# Edits to a minibinder against a Burkholderiaceae SH3 domain-containing protein

The target was an SH3 domain-containing protein from Burkholderiaceae, possibly a single domain of it: MKRIGLAMVAVLAVTSSIHTTVSADELRSGVYALRSIPGAQLDYRTLYLVVNNGNVTGFFDNPSTAPAANNPDRDPTCRFLLRSTSVTRNEVDFATQFSGDRGEPISVAASAKGVWSVRVNGDLPNCDVPTISTGDSLTFSAARSWIGFASITSRRARLYSKPEDSAITKAYLVKDDVAAVLVRNGDWVQIDYFASGTDLVRWIKRADLQMD

The starting design was a 70-residue minibinder: MEIELVESDDEIIIYFYNDDGIPVSIRLYLDDEGDLVVEHEVRGRIRLLYFDLSDEEIEEVFREVREELR

Computed backbone of the complex, before any changes:
């Protein structure tokens, strides 16, 4: 039976591949909840990830729930970028990138189906609100078709409903705002401005942002 | 659908539940430059969006929101 040996090898290779790739492949582009206690409702920390060609990029955000309800000024959240430096079967290592500060490496390792544990090698820079600590858990919340992240570089970056000048809106984003990138089309970029329950998908001029 | 309106001279906060039963707040206020800011909050996540409107347009927005949501 010359085909039996190939079928058994194929079955073993498939099962081995499934076990190996399931652990490595469970990180997907999208939104992840980050919690010190799994299921905690008052922990708003979020990790946004893009998985592309074996690399992972990320954006961490811990928004204030009321960044000064009696103050019209917008408070900054604790935000930083992540870029993978190593991707293995069960673990992704990240370099962190803070504005004006050196970041420390972070590791994300599979601990259960759909759950990852986080380890920080050293201390992350100070933020006004909590960042990431060793022992935090990460769970997948929603899939997205993002291809990267972009930061607004202009003081006012006008939003467009279509990639054409006549589709300009009154709305704008400000310098240092971060959005995910959906499409690049010449001088235009389609962004997803991170939604707290809803996505805001708009077009913006490439000159108003810096990608990656 | 129940809507709660909280207002002052230069701020409006709208509370409601979305179609999934999740609490939402929308806060309208002015930044230091006088531009309208719309703050959308769901489950502790906040998104800010700025609007390049004239003073007259901003006053109209506040008036219309107050009239529609009394």

The site comprised target strand residues, including Arg156, Arg158, Ala171 to Val174 and Tyr193 to Ala195, and loop residues such as Pro63, Arg155, Lys170 and Ser196. The binder's strand 5 ran along it, making backbone hydrogen bonds to target Tyr172 and Tyr193. Every structure and binding outcome described here was computed, not measured. Each trial edited the best design so far, called the parent.

## The basic patch and its surroundings

Trial 1 made the edit Asp35Met in binder strand 4. The aspartate had formed a salt bridge with target Arg156 and had both hydrogen-bonded to and packed against Tyr172. Predicted affinity was essentially unchanged, and the parent was kept. Methionine lay against Arg156, so nonpolar contact may have offset the lost polar interactions.

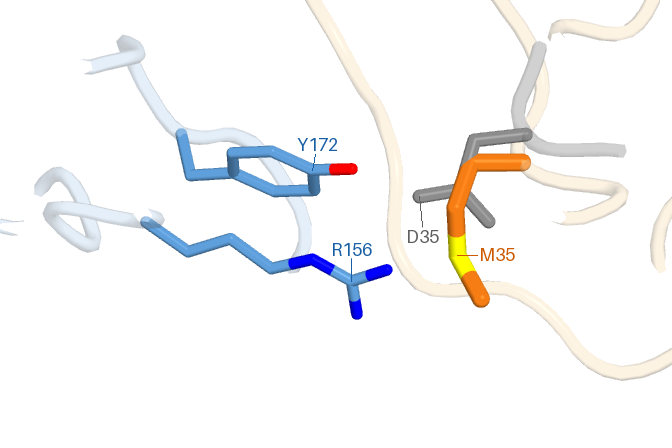
Asp35Met beside target Arg156 and Tyr172, with the old side chain gray, the new one orange and target residues blue. Here and below, any dashes link polar atoms that lie close in one sampled model; the text goes by what most predictions agree on, which may be fewer bonds.

Trial 2 combined Leu53Lys, in the loop after strand 5, with Glu57Asn in helix 1. The leucine had rested on target Lys170, which the glutamate only grazed. Predicted affinity fell sharply, and no reliable pose emerged. Adding a positive charge and removing a negative one near Lys170 may have been unfavorable, though the edits were not separated.

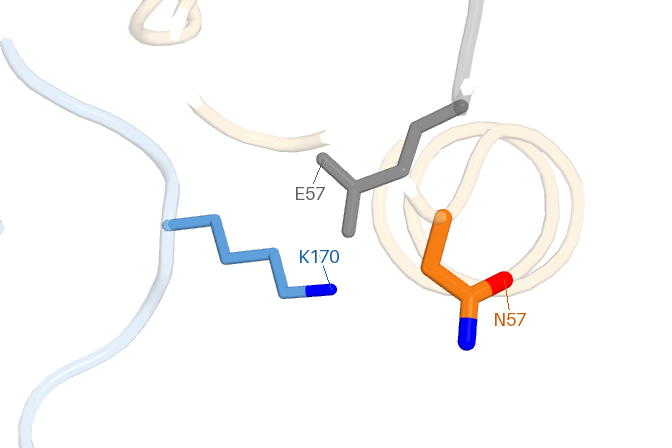
Glu57Asn near target Lys170.

In trial 3, the edits were Glu33Leu, Asp35Glu and Gly44Leu. Binder Glu33 had formed salt bridges from a loop to target Arg155 and Arg156, Asp35 had engaged Arg156 and Tyr172, and Gly44 had brushed Tyr44 and Pro63 to Thr65. The calculation strongly disfavored the variant and could not place it with confidence. Losing the Glu33 charge or crowding the glycine's loop could each have been responsible.

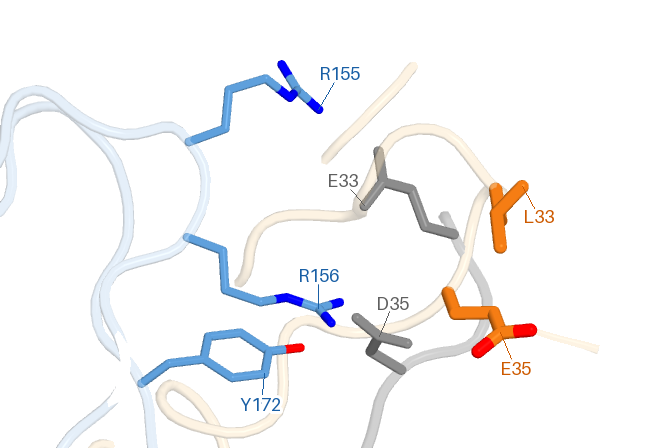
Asp35Glu and Glu33Leu with target Arg155, Arg156 and Tyr172.

Trial 4 introduced Glu11Asp in strand 2, Arg27Gln in strand 3 and Asp35Pro. Of the original residues, only Asp35 had steady target contacts, with Arg156 and Tyr172. The variant was predicted to bind far more weakly, with no dependable pose. Since methionine had been tolerated at position 35, strand distortion by proline was a likelier cause than charge loss, although the other edits may have contributed.

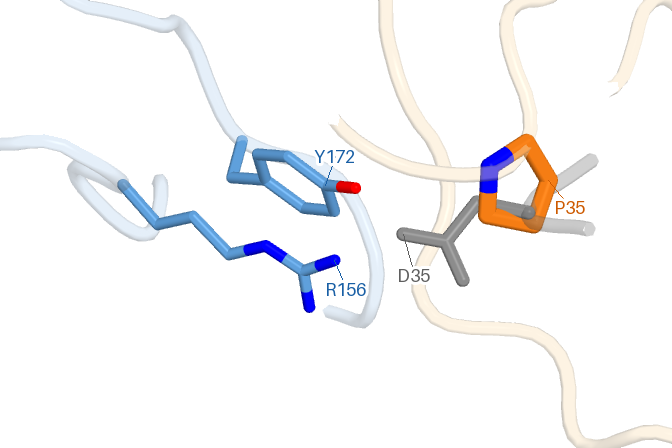
Asp35Pro beside target Arg156 and Tyr172.

Trial 5 brought together Asp31Glu, Glu39Asp and Ile46Leu, in strands 3, 4 and 5. Binder Asp31 had lightly touched target Tyr172, Glu39 had no stable partner, and Ile46 had skimmed Pro63, Ser64 and Ser196. Predicted affinity dropped steeply, and the pose became uncertain. These slight contacts did not explain so large an effect from conservative edits.

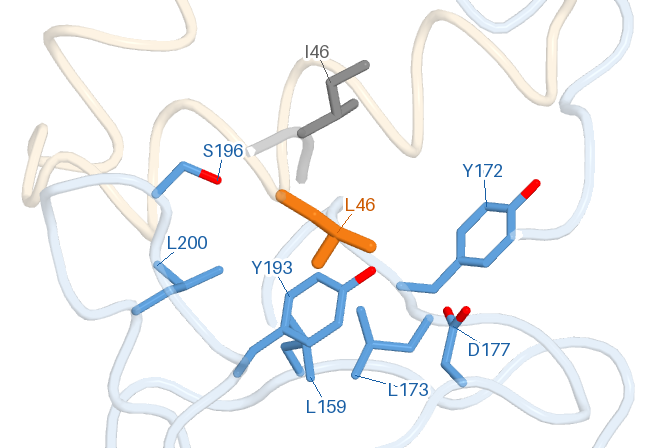
Ile46Leu laid onto the parent's pose, with target residues including Tyr193, Ser196 and Leu200.

## Strand 5 and the adjoining hairpin

Trial 6 paired Arg47Gln with Leu49Val in strand 5. The arginine had packed on target Tyr193 and Ala195 and hydrogen-bonded to the Thr198 backbone, while the leucine had contacted Ala171 and Leu200. Predicted affinity rose, and this variant became the parent. In a shifted pose, Gln47 kept the arginine's contacts and added a hydrogen bond to the Tyr193 backbone, and Val49 moved onto Tyr193. Glutamine's amide can both donate and accept hydrogen bonds, and valine suits strands, so either edit could have improved the fit.

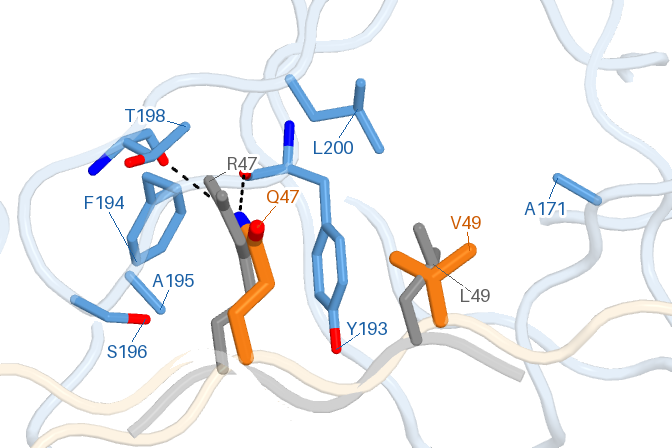
Arg47Gln and Leu49Val with target Ala171, Tyr193, Ala195, Thr198 and Leu200.

Trial 7 tested Gly44Lys alone, in the loop joining strands 4 and 5, where the glycine had made only glancing contact with target Pro63. The variant was heavily disfavored by the calculation and had no trustworthy pose. The turn may have required glycine's backbone flexibility or small size, which would also fit the result with leucine in trial 3.

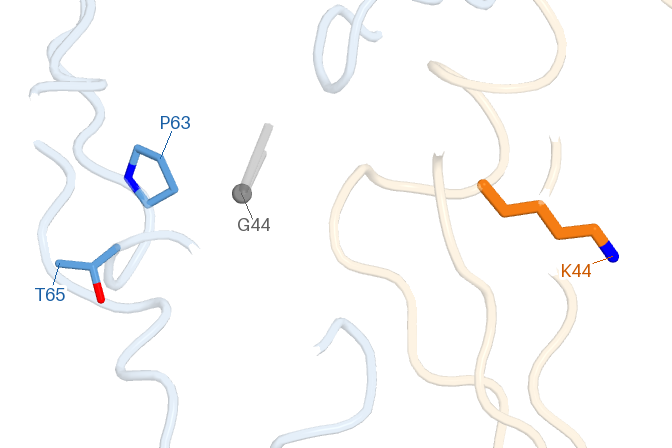
Gly44Lys laid onto the parent's pose, near target Pro63 and Thr65.

Trial 8 comprised Ile13Leu in strand 2, Glu41Asp in strand 4 and Asp52Arg just after strand 5. Binder Ile13 had no lasting target contact, Glu41 had grazed Pro67, and Asp52 had packed on Tyr172 and made a backbone hydrogen bond with Lys170. Predicted affinity fell substantially. The pose shifted, and Arg52 kept the backbone bond but sat close to target Arg156, while neither Leu13 nor Asp41 made steady contact. Repulsion between the arginines was a plausible but unisolated cause.

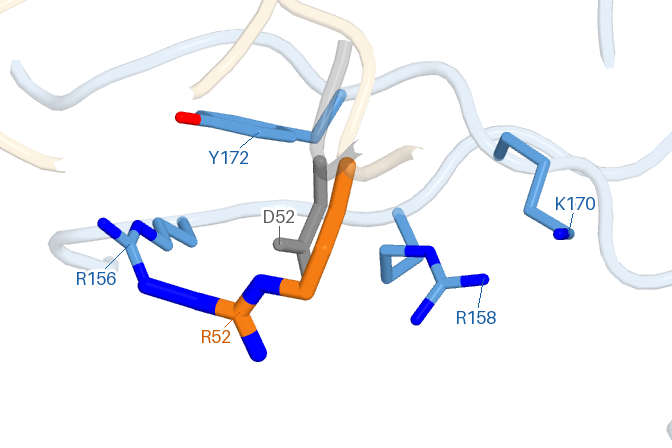
Asp52Arg among target Arg156, Arg158, Lys170 and Tyr172.

Trial 9 made the single edit Glu41Arg, replacing a residue that had only just reached target Pro67. The calculation showed no clear preference, so the parent stayed. The arginine brushed Pro67, Pro72 and Arg74, suggesting a position too peripheral for charge reversal to matter.

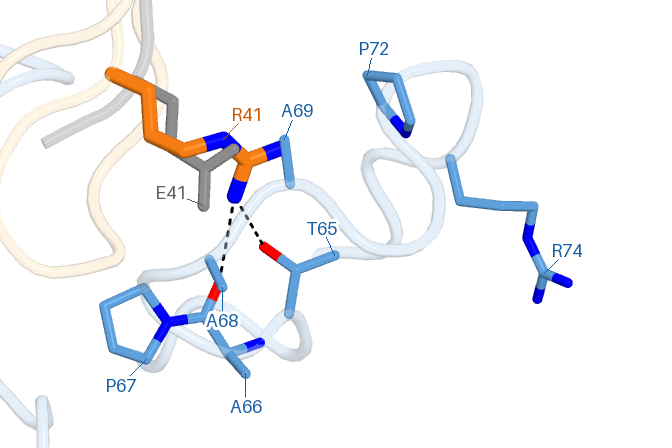
Glu41Arg near target Pro67, Pro72 and Arg74.

In trial 10, Glu39Pro replaced a strand 4 residue in faint contact with target Ala69 and Arg74. Much weaker binding was predicted, and no convincing pose was found. Proline lacks a backbone amide hydrogen and may have disrupted the binder's own sheet.

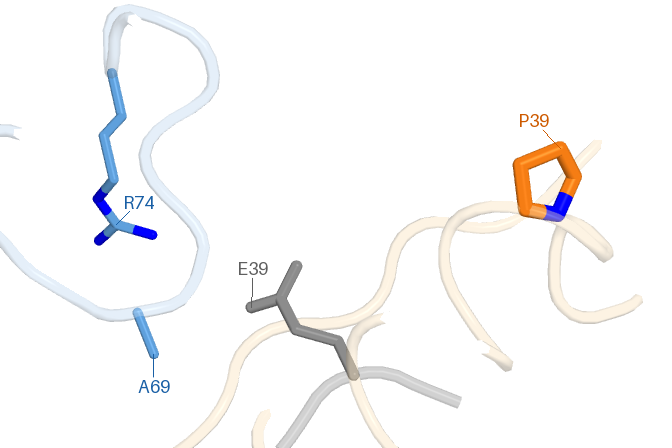
Glu39Pro laid onto the parent's pose, near target Ala69 and Arg74.

## The face along target Tyr172 and Tyr193

Trial 11 examined Phe51Tyr in strand 5, where the phenylalanine had lain against target Ala171. Predicted affinity held roughly level, and the edit was not carried forward. The pose moved, and tyrosine packed on both Lys170 and Ala171. The shared ring probably did the work, with little gained from the hydroxyl.

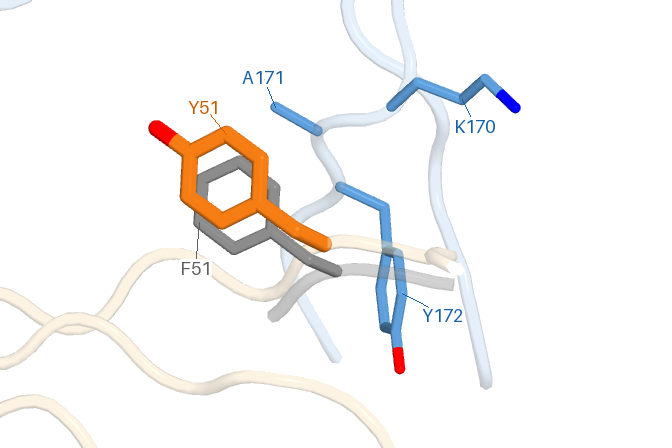
Phe51Tyr against target Lys170, Ala171 and Tyr172.

Trial 12 combined Asp35Tyr, Glu39Trp and Phe51Asp. Binder Asp35 had made polar contacts with target Arg156 and Tyr172, Glu39 had skirted Ala69 and Arg74, and Phe51 had covered Ala171. The calculation strongly disfavored this set and left its pose unresolved. Putting a charge against nonpolar Ala171 may have been costly, as may adding bulky rings to strand 4.

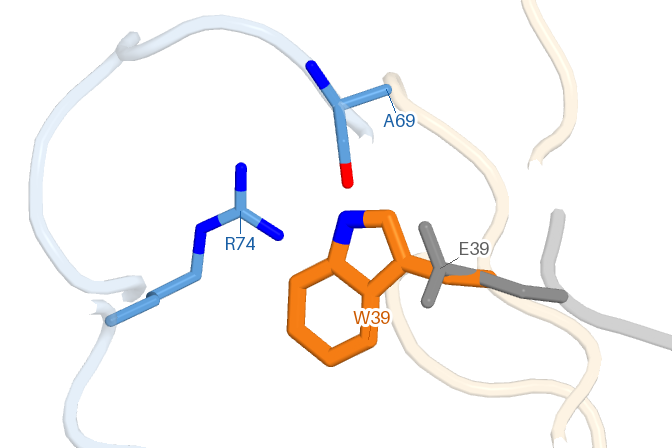
Glu39Trp laid onto the parent's pose, near target Ala69 and Arg74.

The sole edit in trial 13 was Tyr50Glu. This strand 5 tyrosine had paired its backbone with target Tyr172 and packed against Tyr172 and Val174. Predicted affinity fell markedly, with no reliable pose. Glutamate could in principle make the same backbone bond, so the loss pointed to the ring's packing on a surface poorly suited to a charge.

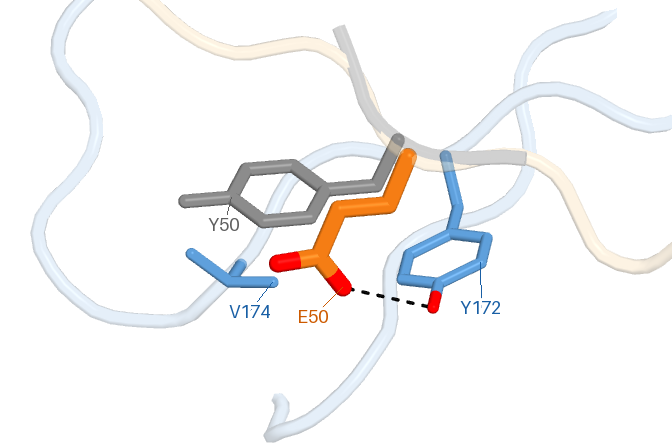
Tyr50Glu beside target Tyr172 and Val174.

Trial 14 introduced Leu48Arg in strand 5, where the leucine had made a backbone hydrogen bond to target Tyr193. The variant was predicted to bind more tightly and became the parent. Arginine kept that bond, the pose shifted, and binder Arg45 lost its packing on target Ser196. The contacts offered no explanation for the gain.

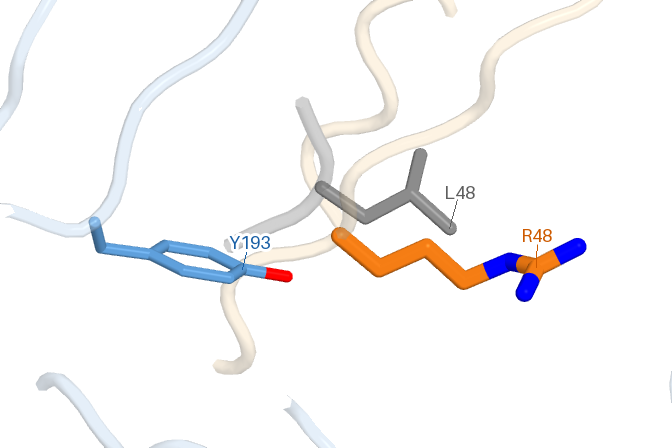
Leu48Arg beside target Tyr193.

Trial 15 joined Asp31Phe, Gly44Ile and the reversion Arg48Leu. Binder Asp31 had lightly touched target Tyr172, Gly44 had brushed Pro63 and Ser64, and Arg48 had bonded through its backbone to Tyr193. A large fall in predicted affinity followed, and the variant could not be placed confidently. Earlier parents had bound in the models with Leu48, so replacing the glycine was a stronger suspect, though Asp31Phe could not be excluded.

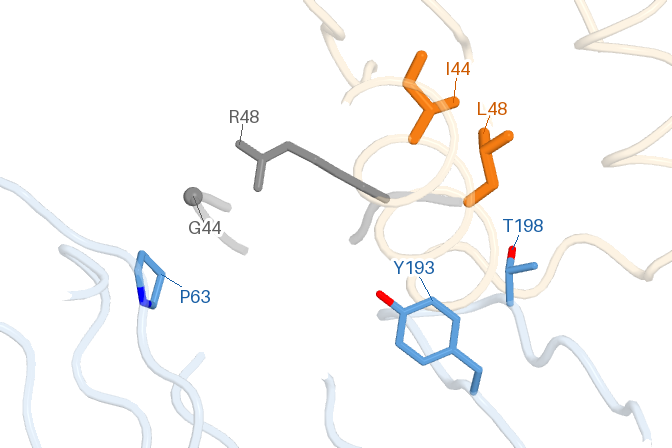
Arg48Leu and Gly44Ile laid onto the parent's pose, with target Pro63, Tyr193 and Thr198.

Trial 16 applied Val49Trp and Phe51Trp, at positions that had packed on target Tyr193 and Ala171, respectively. The pair was predicted to bind much more weakly. In a displaced pose, Trp49 contacted Leu200 instead of Tyr193, Trp51 lay on Lys170 and Ala171, and binder His40 reached Thr198. The large rings, on the same face of the strand, may have pushed it out of its preferred position.

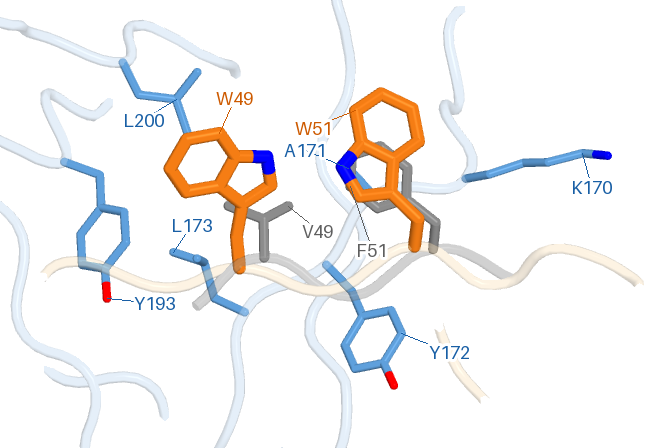
Val49Trp and Phe51Trp with target Lys170, Ala171, Tyr193 and Leu200.

## Strands 4 and 5 across the site

Trial 17 consisted of Val42His, Arg45His and Asp52Glu. Binder Val42 had packed on target Ser196, and binder Arg45 had hydrogen-bonded to the target Tyr44 backbone. Asp52 had formed a salt bridge with Arg158, packed on Arg158 and Tyr172, and paired its backbone with Lys170. The calculation favored the variant, which became the parent.

His42 now hydrogen-bonded to Ser196, His45 kept the Tyr44 bond while packing on Pro63 and Ser196, and binder Ile22 gained contact with target Tyr44. Glu52 retained the backbone bond and bridged both Arg156 and Arg158. Glutamate's longer reach and the histidines' compact polar rings could all have helped, but none was tested alone.

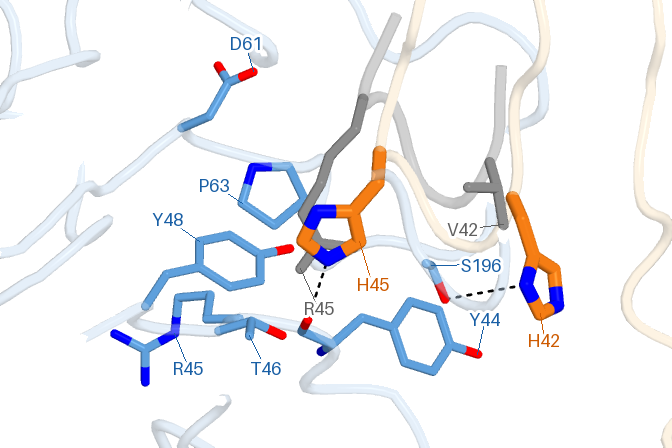
Arg45His and Val42His with target Tyr44, Pro63 and Ser196.

Trial 18 made the edits His40Trp, Val49Ala and Tyr50Glu. Binder His40, in strand 4, had grazed target Ala195, Ser196 and Thr198. Val49 had packed on Tyr193, and Tyr50 had engaged Tyr172 and Val174. Predicted affinity fell steeply, and no credible pose remained. Tyr50Glu alone had caused a large fall in trial 13, so the effects of its companions could not be judged.

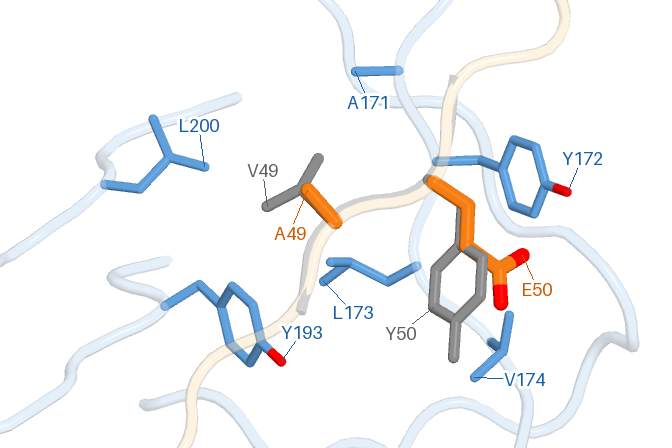
Tyr50Glu and Val49Ala laid onto the parent's pose, with target Tyr172, Val174 and Tyr193.

## What the target wants from a binder

The best design came from trial 17 and carried Val42His, Arg45His, Arg47Gln, Leu48Arg, Leu49Val and Asp52Glu: MEIELVESDDEIIIYFYNDDGIPVSIRLYLDDEGDLVVEHEHRGHIQRVYFELSDEEIEEVFREVREELR

It was predicted to bind far more tightly than the starting design, with a confidently modelled interface.

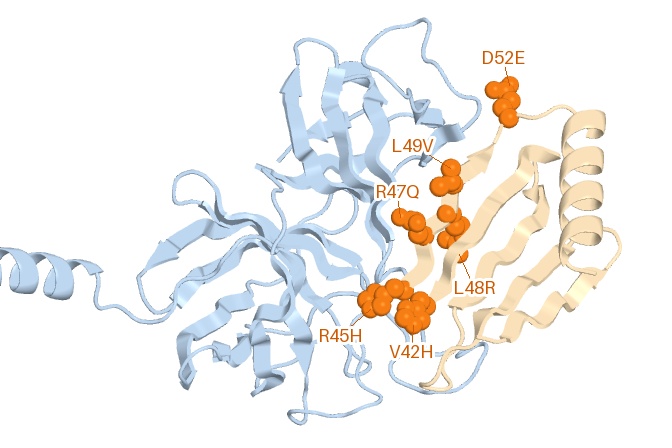
The final complex, with the target pale blue, the binder pale orange and side chains that differ from the start as orange spheres.

The predictions favored a binder strand held by backbone hydrogen bonds to target Lys170, Tyr172 and Tyr193. Along it, they favored tyrosine at binder position 50 against Tyr172 and Val174, and phenylalanine or tyrosine at 51 over Ala171. Gln47 and a compact Val49 were favored as a pair against Tyr193, and arginine was preferred to leucine at 48 for unclear reasons.

At the target's basic patch, the best model placed binder Glu33, Asp35 and Glu52 against Arg155, Arg156 and Arg158, with Leu53 and Glu57 on Lys170, although methionine also served at 35. At the other end, histidines at binder positions 42 and 45 were favored, together with Glu52, and met target Tyr44, Pro63 and Ser196.

The calculations argued most directly against glutamate at 50, proline at 39 and lysine at 44, where every variant lacking the glycine fared badly. Evidence from combined edits also argued against positive charges at 52 or 53 and against paired tryptophans at 49 and 51.